Scientist: The target is a DUF4826 family protein from Aliikangiella: MSQQAQAEALSQEEAEAKIKRWNQEEFVKIQKFCQSQGVQIKGLKQNMCQCLPPVIGVWYIQSATKGEDYWVISGDFPTDLANASVAKNAREALRYFSMSWQIKAANLEDALAEGKIQLNDKETQQKFAKDLVEKAEKLYVISHDEKLWAQVGLKLS

The starting design is a 64-residue minibinder: SREEILKTIAENLAFLRREAPGLPIETVERIFYKNMRLAGLGEEDEEEAEEIKKVLREVKAELS

Predicted complex (target, then binder):
């Protein structure tokens, strides 16, 4: 075995370890978030999940409450959850979060412009809305990337 | 393609009407136009750009 092949094998092992650690850390993060929302994770349907470490994780979780399943998004994006019924697969879940966040940001921006919210930190809320739009736009691009999703056979309906 | 434009338009309209029926028309139009550009529609195809403009005028008229 050449020195090049040995170095490549070690580099691949390091990459795999980083991915495993990322997955573990992201799962802890979504557990904490869901708990803060009143949702206790009982399990995952792994065949419904799609992750692109270290950028994004889309998780299908089963809660401790019977019949209450959720989509959860994490990674370099705000952590959020939605009822499982909003999407049939992970690709559609990304589309849902993208559009949902665009709506939330628009509502906040409109409220700030109309003076309906008296906040001591208006500039912080405006920055939050702009950052949310930027993240939502990235999700829109990802969810509509046909080449990416063809690899796993997921379609938008 | 024209089919992709119509599907994207229908998708965005259905979502916005269901989830945000009270958004101002200018805000809806801004979100719609941006998402079409993010999908790569109308950027380098003048026929697509003209079709997008036509549909945006129709959406604006319906929401007025």
């Amino acid at each position: 075995m050449s020195q090049q092949a040995q170095a490549e094998a070690l580099s691949q092992e390091e990459a795999e370890a980083k991915i495993k650690r990322w997955n573990q850390e992201e799962f802890v993060k979504i557990q904490k978030f869901c708990q803060s929302q009143g949702v206790q994770i009982k399990g995952l349907k792994q065949n419904m999940c799609q992750c692109l470490p270290p950028v994004i994780g889309v998780w299908y979780i089963q809660s401790a409450t019977k019949g209450e399943d959720y989509w959860v998004i994490s990674g370099d994006f705000p952590t959020d959850l939605a009822n499982a019924s909003v999407a049939k697969n992970a690709r559609e879940a990304l589309r849902y979060f993208s559009m949902s966040w665009q709506i939330k940001a628009a509502n906040l921006e409109d409220a700030l412009a109309e003076g309906k919210i008296q906040l001591n930190d208006k500039e912080t809320q405006q920055k939050f809305a702009k950052d949310l739009v930027e993240k939502a736009e990235k999700l829109y691009v990802i969810s509509h990337d046909e080449k990416l999703w063809a690899q796993v056979g997921l379609k938008l309906s | 393609s024209r089919e992709e434009i119509l599907k994207t338009i229908a998708e965005n309209l259905a979502f916005l009407r269901r989830e945000a029926p009270g958004l101002p028309i200018e805000t809806v139009e801004r979100i719609f136009y941006k998402n079409m550009r993010l999908a790569g529609l109308g950027e380098e195809d003048e026929e697509e750009a003209e079709e997008i403009k036509k549909v945006l005028r129709e959406v604006k008229a319906e929401l007025s």

Where do they meet?

Colleague: On a mostly helical surface. Binder helix 1 lies against target R95, Y96, M99, S100 and I103, and hydrogen-bonds to Y140 and H144. Helix 2 meets target Q102, E137, Y140 and V141. All structures and binding outcomes here are computed, not measured.

Scientist: Binder N12 rests against target M99 and hydrogen-bonds to Y140. Is N12S expected to enhance or reduce affinity?

Colleague: Expected to reduce it sharply. The variant has no reliable docking position. Serine may be too short to bridge the gap that asparagine spans.

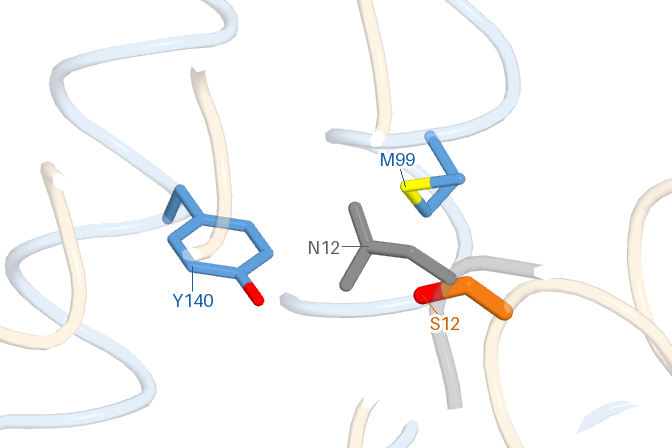
N12S beside target M99 and Y140, with the old side chain gray, the new one orange and target residues blue. Dashes in these pictures mark polar contacts in a single prediction; the text counts only contacts that most of the models share.

Scientist: Binder E11 lies along target R95, forms a salt bridge with it and hydrogen-bonds to H144. How does E11T stack up against the running best?

Colleague: Behind it in predicted binding. Threonine still touches R95, but both polar links disappear, probably because it is short and uncharged.

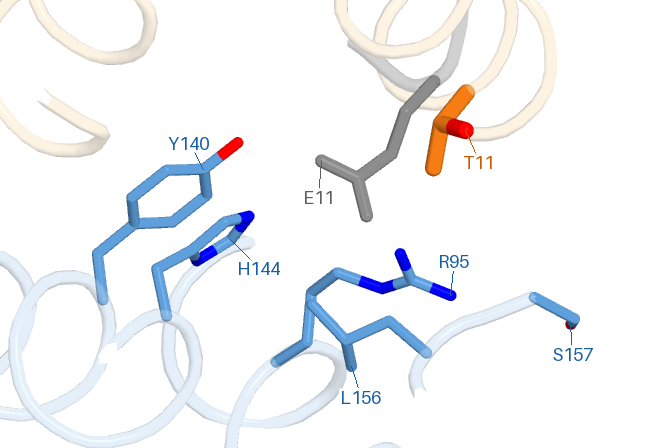
E11T with target R95, Y140 and H144.

Scientist: Binder E19, on helix 1, only grazes target Y96. Does E19K outperform the running best?

Colleague: No, it is predicted to underperform badly, with no dependable placement on the target. So faint an original contact doesn't explain so large a drop.

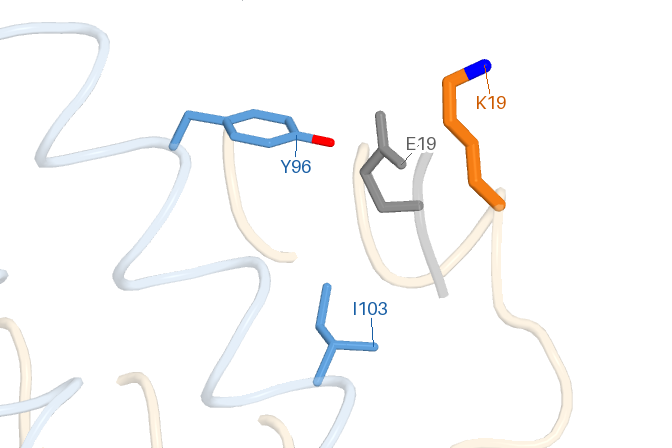
E19K laid onto the earlier design's pose, near target Y96 and I103.

Scientist: Back to binder E11, the partner of target R95 and H144. Describe the change in predicted affinity from E11Q.

Colleague: It falls. Glutamine touches R95 and hydrogen-bonds to it, but the salt bridge and H144 bond are gone. Since glutamine has glutamate's reach, the negative charge is probably what both replacements lack.

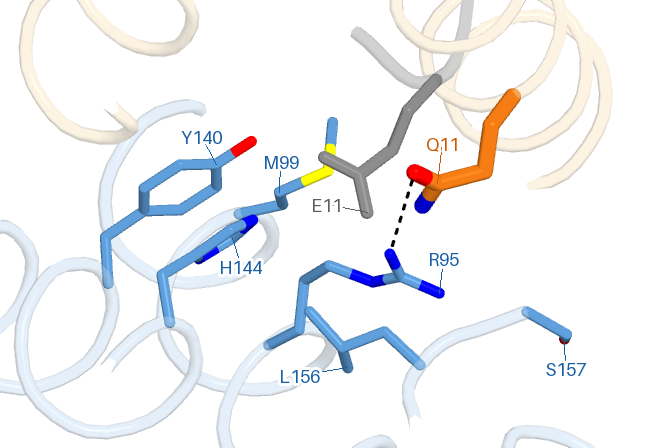
E11Q with target R95, M99 and H144.

Scientist: Binder I9, in helix 1, has no lasting contact with the target. Does I9G make the binder stickier?

Colleague: Yes, much stickier in the predictions, and it becomes the running best. Glycine makes no contact either, but binder T8 now leans on target R95, and N12 hydrogen-bonds to that arginine. Binder E11 loses its H144 bond, and E4 comes near the like-charged target E146. Glycine usually destabilizes a helix, but removing bulk here may let helix 1 settle differently.

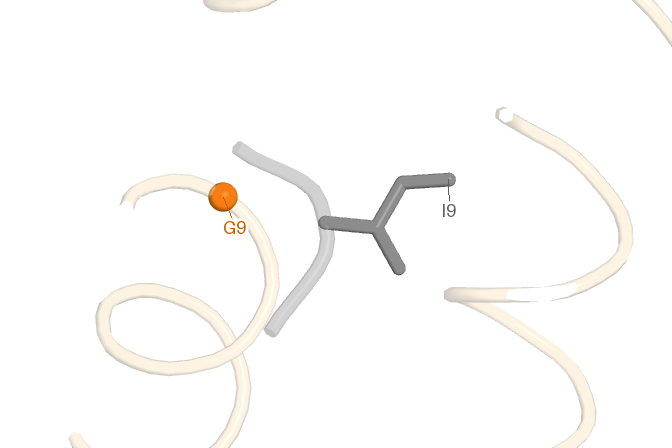
I9G, with no target residue close enough to draw.

Scientist: Binder M36, in helix 2, also stays clear of the target. Is M36F expected to enhance or reduce affinity?

Colleague: Expected to reduce it. The ring doesn't engage the target. Binder E11 gains packing with target R95, T27 a hydrogen bond to D110, and R30 a salt bridge with E109. But binder T8 and N12 lose R95, and L23 loses A106. The rigid ring may shift the binder's helices unfavorably.

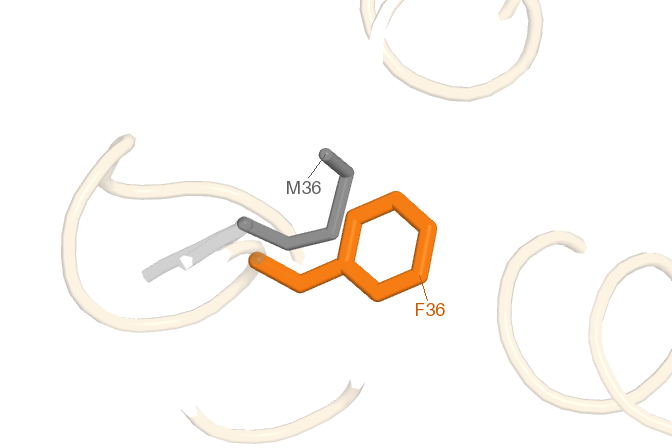
M36F, with no target residue close enough to draw.

Scientist: Binder I5, early in helix 1, brushes target H144. How does I5T compare with the running best?

Colleague: It comes out behind on predicted binding. Threonine doesn't maintain even that light touch. A smaller, polar side chain may also support the binder's own packing less well.

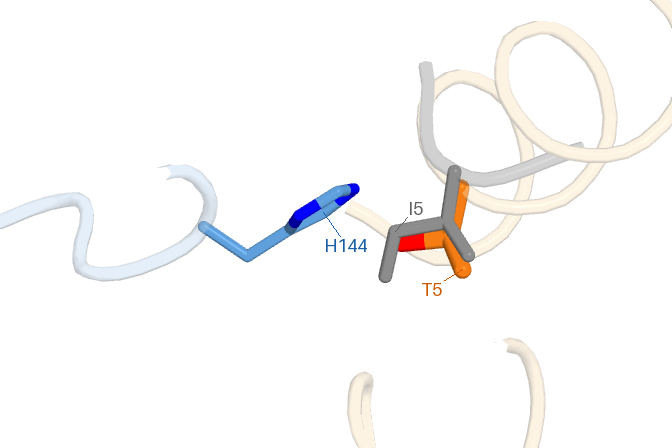
I5T near target H144.

Scientist: Binder F32, in helix 2, makes no consistent target contact. Does F32I outperform the running best?

Colleague: Yes, by a wide predicted margin, so it is carried forward with I9G. Isoleucine also stays off the target. Binder K7 gains a hydrogen bond to the backbone of target L156, and E11 packs against R95, while T8 and N12 lose R95 and L23 loses A106. Those same losses accompanied M36F, so they don't decide the outcome alone. A smaller hydrophobic side chain may let the helices fit together better.

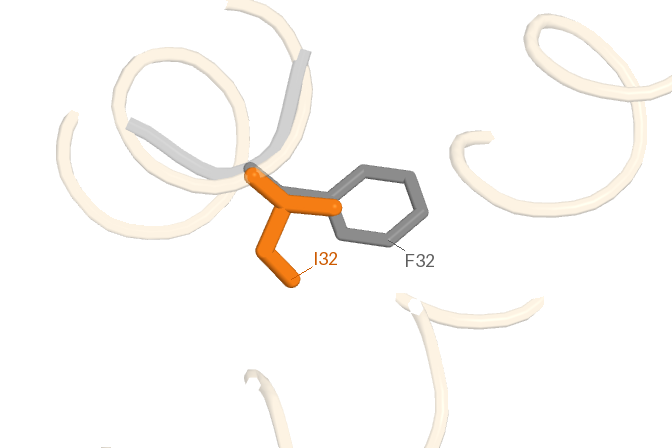
F32I, with no target residue close enough to draw.

Scientist: Binder N12 still touches target M99 and hydrogen-bonds to Y140. What does N12L do to predicted affinity?

Colleague: It falls steeply. Leucine keeps the M99 contact but cannot hydrogen-bond to Y140. Binder K7 also loses target L156 and S157, and E11 its packing against R95. Leucine is close to asparagine in size, so the polar amide seems to matter.

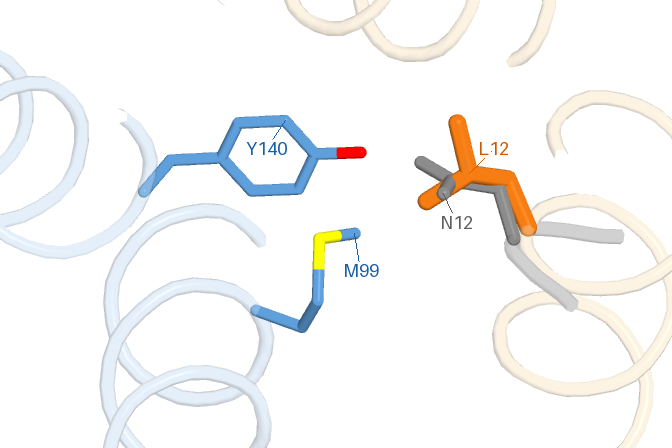
N12L beside target M99 and Y140.

Scientist: Binder E19 now just skims target I103. Does E19M make the binder stickier?

Colleague: No, it is modelled as about equally sticky. Methionine brushes target Y96 and I103, probably too lightly to bury much surface.

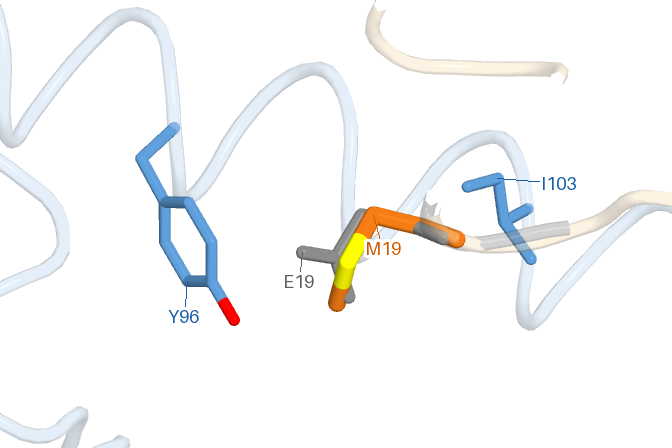
E19M near target Y96 and I103.

Scientist: And E19R, replacing that same glutamate beside target I103: enhancing or reducing?

Colleague: Expected to be neither, although arginine hydrogen-bonds to target Y96. A bond at the rim may gain little over bonding to water. This also cautions against blaming the E19K result on positive charge alone, though that design lacked I9G and F32I.

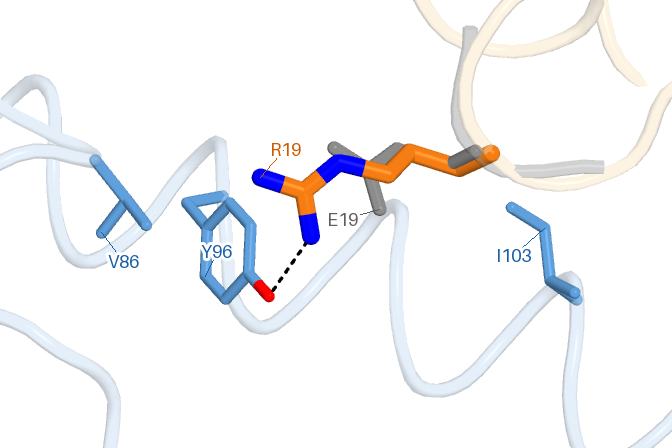
E19R with target V86, Y96 and I103.

Scientist: Binder A20, in the loop after helix 1, sits against target I103. How does A20E stack up against the running best?

Colleague: Roughly level in predicted binding. Glutamate keeps I103 and reaches target N107 too. The extra contact may only offset the cost of partly shielding a charge from water.

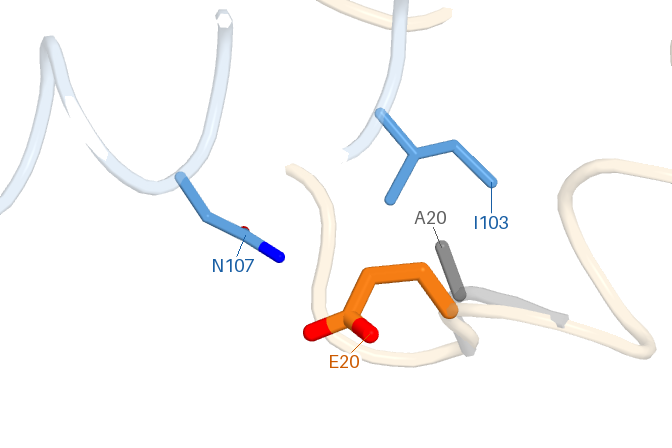
A20E beside target I103 and N107.

Scientist: Binder T8, in helix 1, lightly touches target Y140. Does T8V outperform the running best?

Colleague: No, they are predicted to perform alike. Valine grazes target Y140 and H144. It has nearly threonine's shape, and the hydroxyl appears to contribute little here.

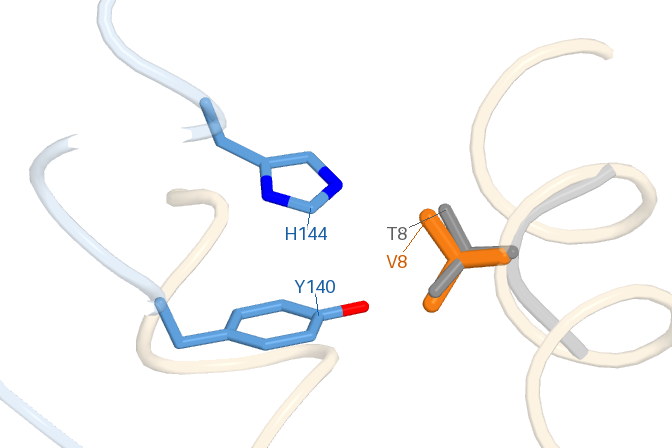
T8V near target Y140 and H144.

Scientist: Describe the change in predicted affinity from N12Y, again at the asparagine meeting target M99 and Y140.

Colleague: It drops a long way. Tyrosine touches M99 but makes no bond to Y140. Binder K7 loses target L156 and S157, and E11 its packing against R95. Binder T27 gains a hydrogen bond to target D110, and R30 gains salt bridges with E109 and D110, without making up the loss. The ring may tilt the binder. Taken with serine and leucine, this suggests the position needs both asparagine's size and its amide.

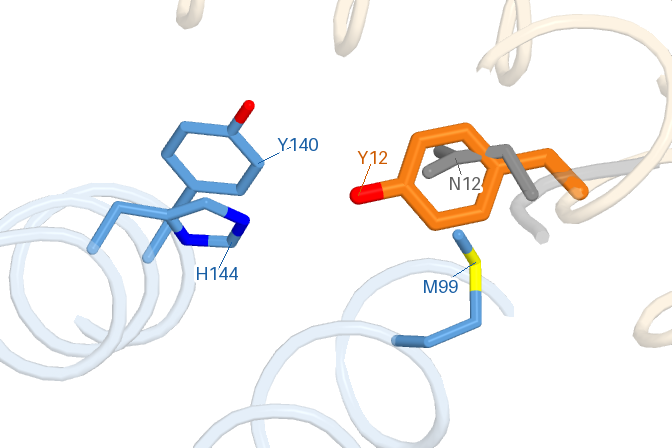
N12Y with target M99, Y140 and H144.

Scientist: Binder R30, in helix 2, only just reaches target E109. Does R30P make the binder stickier?

Colleague: No, less sticky by prediction. Proline loses that contact, although binder L23 regains target A106. Proline lacks the backbone NH that a helix uses for hydrogen bonding, so it probably distorts helix 2.

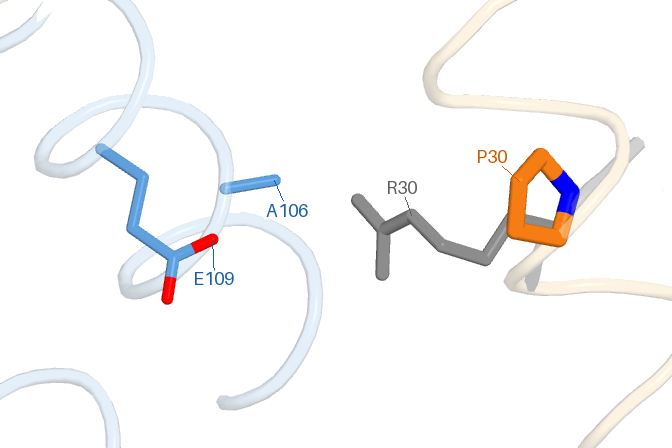
R30P near target A106 and E109.

Scientist: Is E19L, at the binder glutamate that skims target I103, expected to enhance or reduce affinity?

Colleague: Expected to reduce it. Leucine nestles against target Y96 and I103, but binder F15 loses its own contact with I103. Branched leucine may crowd the phenylalanine in a way that flexible methionine and arginine avoid.

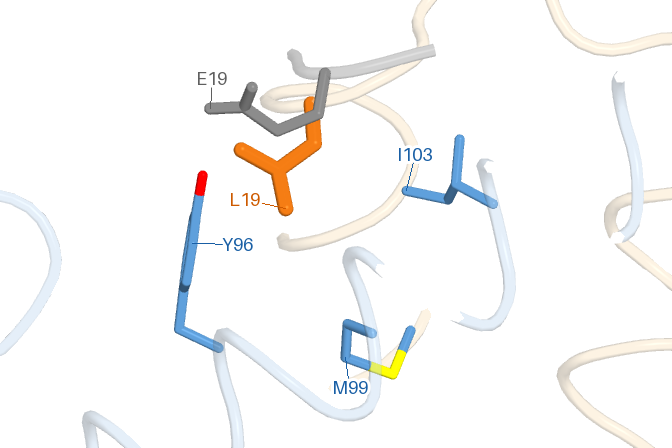
E19L with target Y96, M99 and I103.

Scientist: Which design comes out best overall?

Colleague: The one carrying I9G and F32I. It is predicted to bind far better than the start, and its interface is modelled with confidence. Its sequence is: SREEILKTGAENLAFLRREAPGLPIETVERIIYKNMRLAGLGEEDEEEAEEIKKVLREVKAELS

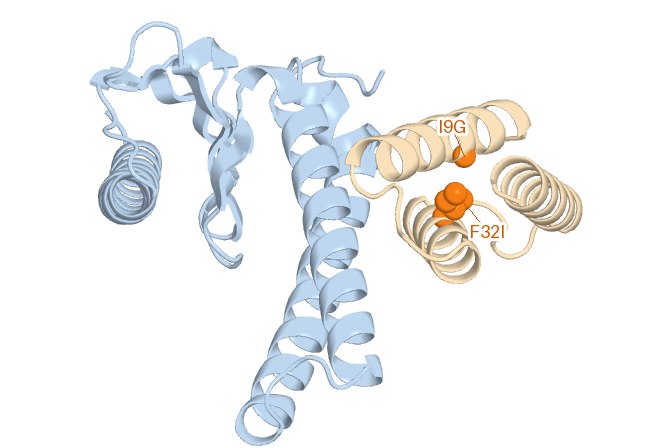
The whole final complex, with the target pale blue, the binder pale orange and the side chains that differ from the start as orange spheres.

Scientist: What does this target want from a binder?

Colleague: The predictions favor asparagine at binder position 12, touching target M99 and hydrogen-bonding to Y140, and negatively charged E11 opposite target R95. Hydrophobic binder F15 and L16 cover target M99 and I103, with F15 also meeting Y96. Binder K7 bonds to the backbone of target L156. From helix 2, K34 pairs with target E137, N35 hydrogen-bonds to Q102, L38 lies against E137, Y140 and V141, and A39 meets H144. Of these positions only 11 and 12 were varied, so the others' preferences are inferred from contacts.

Away from the interface, the predictions favor less bulk at binder positions 9 and 32, as glycine and isoleucine. T8V, E19M, E19R and A20E bring no clear gain. They argue against replacing N12, neutralizing E11, or placing threonine at 5, proline at 30, phenylalanine at 36 or leucine at 19. Lysine at 19 is also disfavored, at least in the starting design.